The target is the Acb2/Tad1 hairpin domain-containing protein from Tegunavirus: MIEDIKGYKPHTDQKIETVNRIKSLEVELDKLFTEIETELVNEWSIIHAMDESPEADAAFDDNSERYRQVATAKERLKEASMWACRAVFRPTESY

The starting binder is a nanobody, numbered sequentially along its chain: QVQLVESGGGLVQAGGSLTLSCVASGRTDSLTIMGWFRQAPGKEREFVAAIAMYSDITNYADSVKGRFTISRDDAKNTVYLQMNSLKPEETAVYYCAASFGGKRRPKRYYQYYWGQGTQVTVSS

Here is the predicted structure of the unmutated complex.
Amino acid sequence: MIEDIKGYKPHTDQKIETVNRIKSLEVELDKLFTEIETELVNEWSIIHAMDESPEADAAFDDNSERYRQVATAKERLKEASMWACRAVFRPTESY
Amino acid sequence: QVQLVESGGGLVQAGGSLTLSCVASGRTDSLTIMGWFRQAPGKEREFVAAIAMYSDITNYADSVKGRFTISRDDAKNTVYLQMNSLKPEETAVYYCAASFGGKRRPKRYYQYYWGQGTQVTVSS
């Protein structure tokens, strides 16, 4: 489809390449956030195996807050990628 | 302020299957992780499986990998544990557990909950 556009193939290809770079970086950063998330899920499993205590309760609160923080980071990354890709293409274009 | 109710326990022959359910009710909008633990008579409570409520990240005890599957249904605030190829040593009370993300406010409450448990009995 894009290859049929006379004389403008380099510009469209450059926009596609930019979007692909954005998506590739999103994937890489999401992998790192997922590593953090995985550690928090593993930690949760250990904390819940502990006997009840003020220390276990504090660990649960800390784990839950840190989990919410990484989940938020993943959502904001998805949003940032979406807006950046929109900025590369005009409102009437699609990719 | 949150209640966890397990169901689906019962008697099953070795090699059989059961599906456990845990329904969370109350203020569930901040759930972060849910999971399952089990406790056999005279033994310490041990971890079985966990699932992250924002993603599909799961964690399993080595003893159940490949046989048990944890899943969730967000519309029902329900977590399931599919248990296949059950062994007699897996006879235990199974507990649902959940944690919540706290707000950063002056008053902090520990935000984890346990269900009352459901008995699973695996006969030889």

Every structure and binding outcome here is computed rather than measured.

## Position 59

Would N59→L tighten or loosen the nanobody's grip? Tighten it, the prediction says. This framework asparagine hydrogen-bonds to target N42 and S45, whereas leucine rests against target V41 and N42. Covering the nonpolar valine is probably worth more than those bonds. The mutant becomes the parent sequence, on which further substitutions are made.

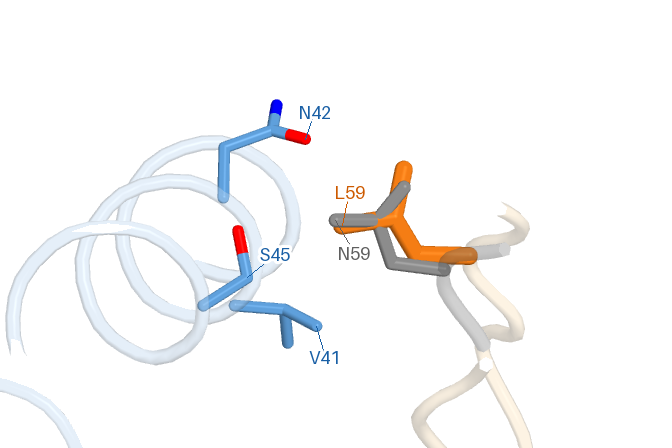
N59→L beside target V41, N42 and S45, with the old side chain gray, the new one orange and target residues blue. In every panel, a dashed line is a polar contact in that particular model; the discussion ignores those that don't recur across predictions.

## Positions 99 and 113

What should we expect from S99→R with Y113→T in CDR3? Likely improved binding. The pose shifts, and arginine trades serine's hydrogen bond to target W44 for one to S64, while lying against W44 and Y67. Binder position 113, previously unengaged, gains a backbone hydrogen bond to target H48. Either could explain the gain, and both join the parent sequence.

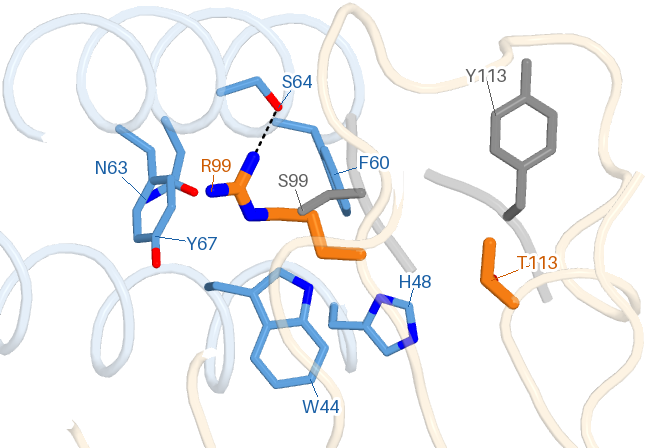
S99→R and Y113→T with target W44, H48, S64 and Y67.

## Positions 55 and 104

Do S55→Y and R104→Y impair binding? Yes, severely, by prediction. In the parent sequence, S55 hydrogen-bonds to target E37, and R104 grazes target F60 and D61. The mutant cannot be placed reliably. Tyrosine may be too bulky for serine's spot, but the two effects can't be separated.

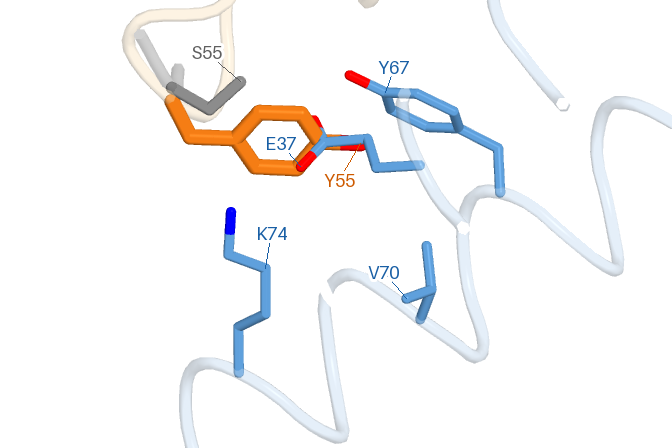
S55→Y laid onto the parent's pose, near target E37, Y67, V70 and K74.

## Positions 54, 57 and 102

Would Y54→K, I57→V and G102→Y strengthen or weaken the hold? They are predicted to strengthen it. Binder position 54 makes no lasting contact either way. Valine keeps isoleucine's contacts with target E37 and T38 but loses T34. Tyrosine gives up glycine's backbone hydrogen bond to target S64 and only brushes F60 and S64. These contacts don't explain the gain, but all three substitutions carry forward.

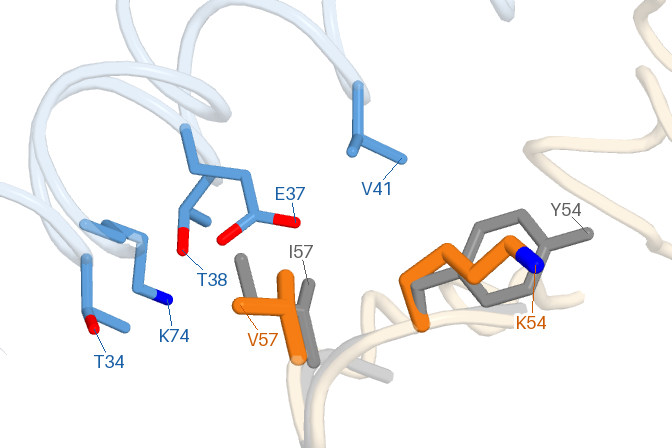
I57→V and Y54→K with target T34, E37, T38 and K74.

## Position 111

How should Q111→R compare with the parent sequence? Binding is likely comparable. Glutamine has no steady partner, while arginine forms salt bridges with target D57 and D61, touches F60 and makes a backbone hydrogen bond to H48. The cost of pulling charges out of water may cancel the benefit. The parent keeps Q111.

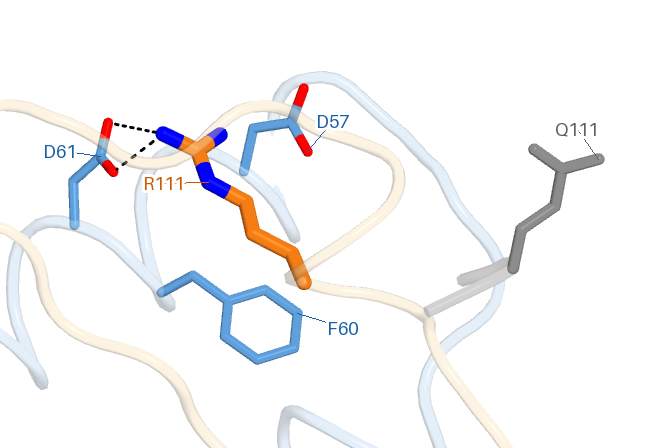
Q111→R near target D57, F60 and D61, with the parent laid onto the new pose.

## Positions 101, 103 and 107

Do G101→A, K103→R and K107→P hurt binding? Yes, predicted binding is weaker. None of these CDR3 positions steadily touches the target before or after, so contacts offer no explanation. Losing glycine or adding proline could restrict the loop's shape.

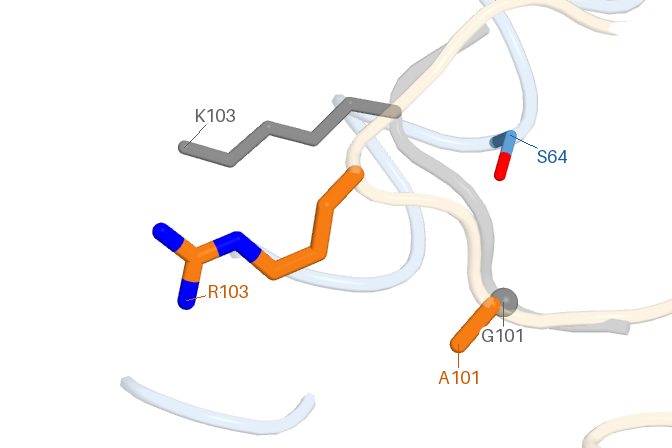
K103→R and G101→A near target S64, with the parent laid onto the new pose.

## Positions 32, 101 and 111

Would T32→D, G101→A and Q111→R tighten or loosen the grip? Neither, in the model. Aspartate in CDR1 meets target Y67 more fully than threonine does, binder position 101 stays unengaged, and arginine again pairs with target D57 and D61. The extra contacts bring no net advantage, and the parent sequence stands.

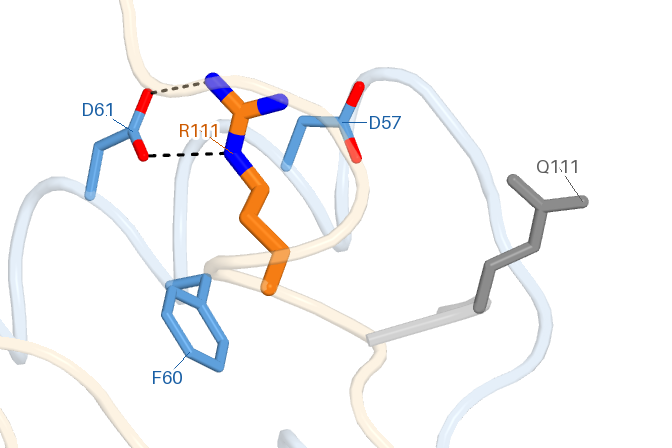
Q111→R beside target D57, F60 and D61, with the parent overlaid on the mutant's pose.

## Positions 35 and 55

What is the expected effect of G35→R with S55→G? Greatly impaired binding, with no dependable pose. Binder G35 sits just within reach of target W44, where arginine may not fit, and glycine at 55 removes the hydroxyl that bonds to target E37. Either could be responsible.

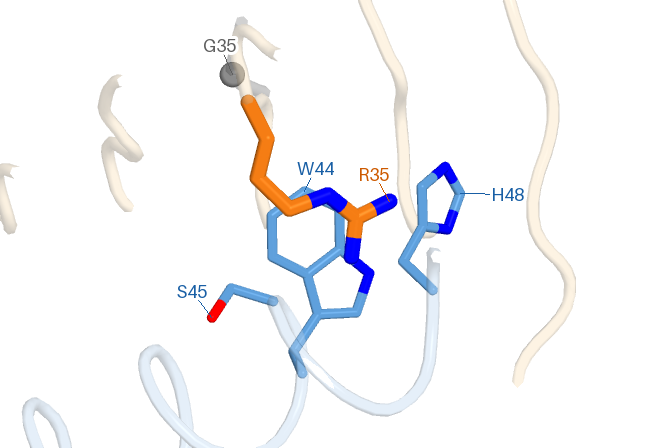
G35→R laid onto the parent's pose, beside target W44, S45 and H48.

## Position 105

Does R105→W impair binding? No, it is predicted to stay intact. Arginine's salt bridge to target D57 disappears, and tryptophan finds no partner. Binder K107 may compensate by reaching target D57 and pairing with D61. The substitution is not kept.

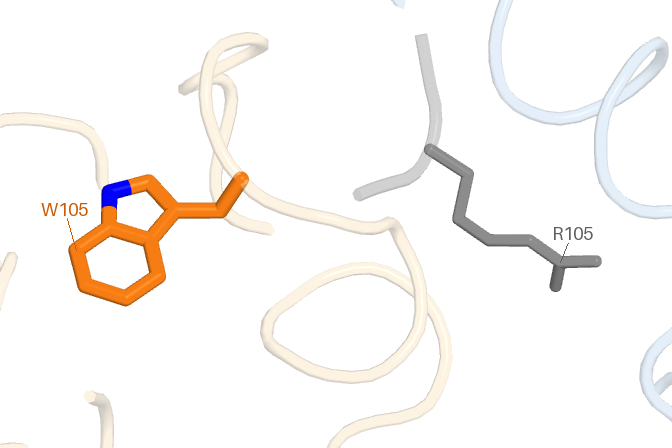
R105→W with the parent laid onto the new pose and no target residue close enough to draw.

## Position 57

Would V57→R firm up or loosen the hold? Loosen it drastically, by prediction. Valine nestles against target E37 and T38, but the mutant has no convincing placement. This helix surface accepts both isoleucine and valine, so it probably suits a compact, nonpolar side chain better than a long, charged one, despite the nearby glutamate.

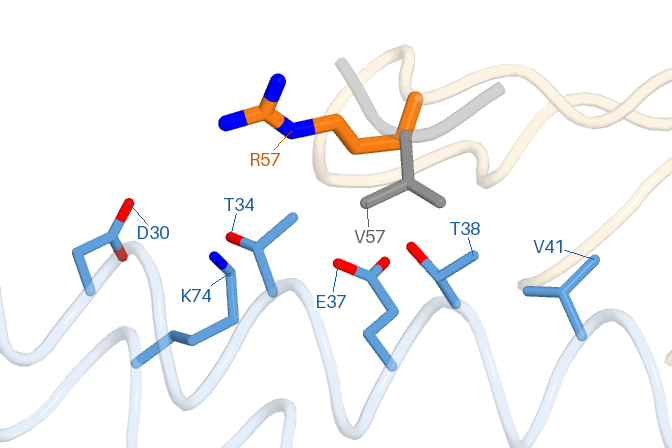
V57→R with target T34, E37, T38 and V41.

## Position 105 with tyrosine

How is R105→Y expected to fare? About as well as the parent sequence, which stays unchanged. Like tryptophan, tyrosine loses the salt bridge to target D57, and binder K107 again engages target D57 and D61. The original bridge seems replaceable.

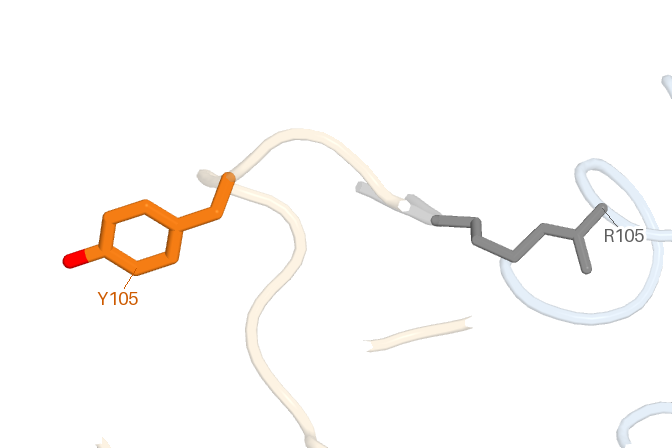
R105→Y with the parent overlaid on the new pose and no target residue within drawing range.

## Positions 52, 59 and 102

Do A52→S, L59→N and Y102→R weaken binding? Yes, the predicted loss is large. Serine hydrogen-bonds to target E37 and Y67, which alanine only skims. However, asparagine abandons leucine's contact with target V41, and arginine loses tyrosine's light touch on target F60 and S64. Undoing the earlier gain from leucine plausibly contributes.

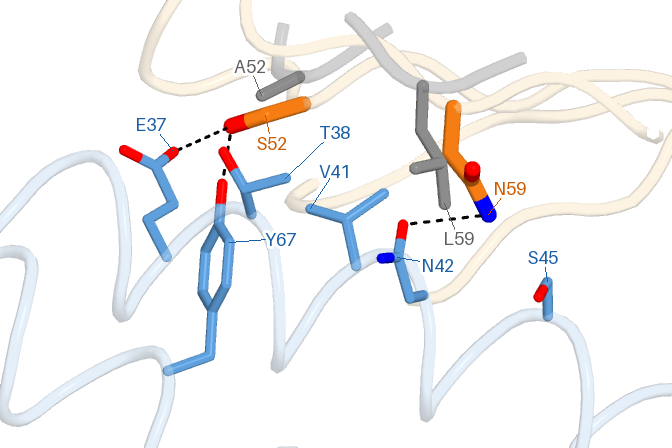
L59→N and A52→S with target E37, V41, N42 and Y67.

## Positions 59 and 105

Would L59→F with R105→G tighten or slacken the grip? Slacken it sharply, in the model. Phenylalanine meets target T38 and V41 rather than V41 and N42, and glycine drops the bridge to target D57. The pose shifts, breaking binder T113's bond to target H48 and putting binder R108 near the like-charged target R68. An oversized ring or a floppier loop could be the cause.

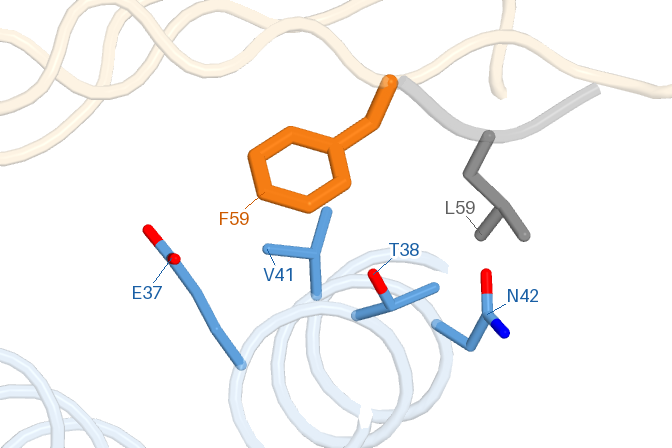
L59→F with target E37, T38, V41 and N42.

## Positions 98, 102 and 104

What is the forecast for A98→T, Y102→I and R104→Y? Much weaker binding. Threonine turns alanine's faint contact with target H48 into a backbone hydrogen bond, but the binder moves and its T113 loses its own bond there. Binder positions 102 and 104 lose their marginal contacts. No single substitution can be blamed.

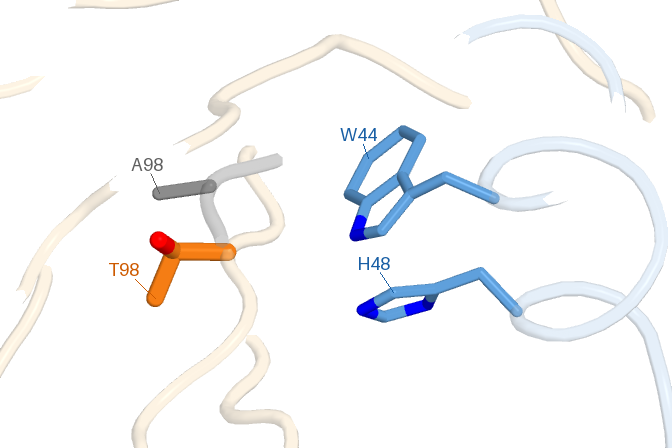
A98→T with target W44 and H48.

## Positions 103 and 111

Do K103→R and Q111→R harm binding? No, predicted binding is about the same, and neither is kept. Binder position 103 remains unengaged, and R111 again bridges to target D57 and D61. With K103→R and G101→A each tolerated alongside Q111→R, suspicion for their earlier joint setback falls on K107→P, though it is not tested alone.

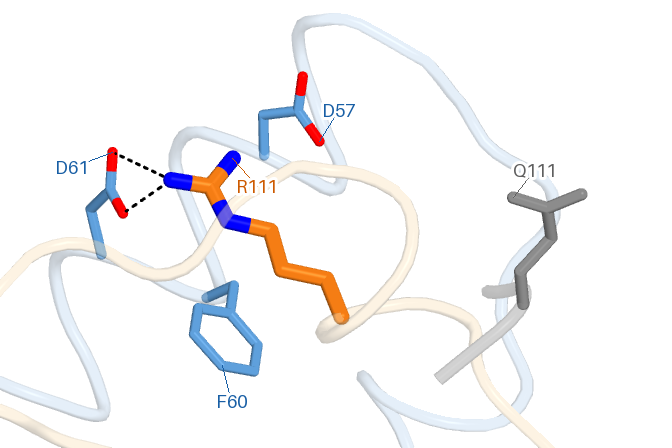
Q111→R with target D57, F60 and D61, the parent superimposed on the new pose.

## Positions 59 and 109

Would L59→N with Y109→E strengthen or loosen the hold? Loosen it, by prediction. Asparagine again exchanges contact with target V41 for a hydrogen bond to N42, and binder T113's bond to target H48 is lost. Binder position 109 has no stable contact in either form, making the loss of leucine the likelier cause.

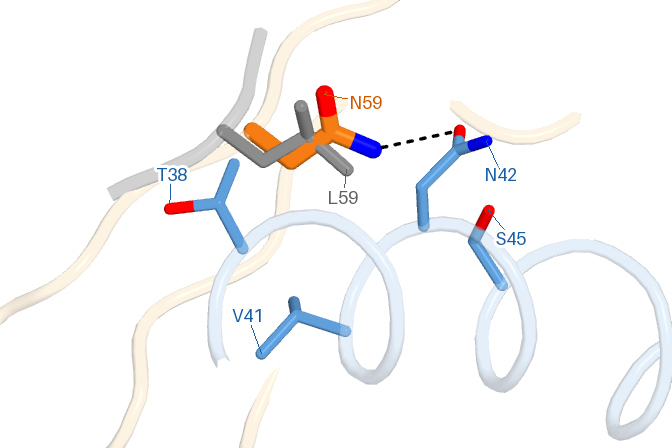
L59→N with target T38, V41, N42 and S45.

## Positions 50 and 99

What should A50→G with R99→Y do to binding? A steep drop is expected. Glycine, like alanine, only grazes target V41 and W44. Tyrosine still touches target W44, but swaps arginine's contact with Y67 and hydrogen bonds to N63 and S64 for interactions with F60 and D61. The binder shifts and its T113 releases target H48, a rearrangement that may explain the loss.

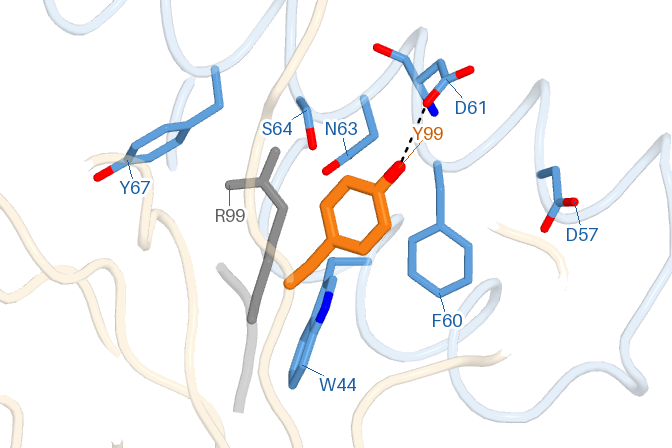
R99→Y with target W44, F60, D61, N63, S64 and Y67.

## What this target wants

The best design combines N59→L, S99→R, Y113→T, Y54→K, I57→V and G102→Y. It is predicted to bind far better than the starting nanobody, with moderate confidence in the modelled interface.

Its sequence is: QVQLVESGGGLVQAGGSLTLSCVASGRTDSLTIMGWFRQAPGKEREFVAAIAMKSDVTLYADSVKGRFTISRDDAKNTVYLQMNSLKPEETAVYYCAARFGYKRRPKRYYQYTWGQGTQVTVSS

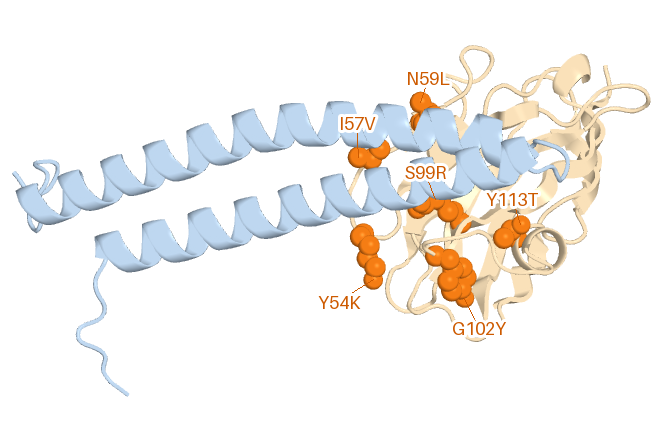
The final complex, with the target pale blue, the binder pale orange and side chains that differ from the start as orange spheres.

The predictions favor a largely nonpolar face against the target's helices, with binder I33, F37, F47, A97 and W114 covering target V41, W44, S45 and H48. Beside it, they favor modest aliphatic side chains: leucine at binder position 59 against target V41, and valine at binder position 57 against target E37 and T38.

The favored polar contacts run from binder S55 to target E37, from binder R99 to target N63 and S64, and from binder T113 to target H48 through a backbone bond. R99 also lies against target W44 and Y67. Evidence for these three binder positions comes only from combined substitutions.

Extra salt bridges to target D57 and D61 bring no predicted gain. The predictions argue against arginine at binder position 57 and asparagine at 59 and, less directly, against bulky residues at 35, 55 or 59, glycine at 55, tyrosine at 99 or 104, and proline at 107.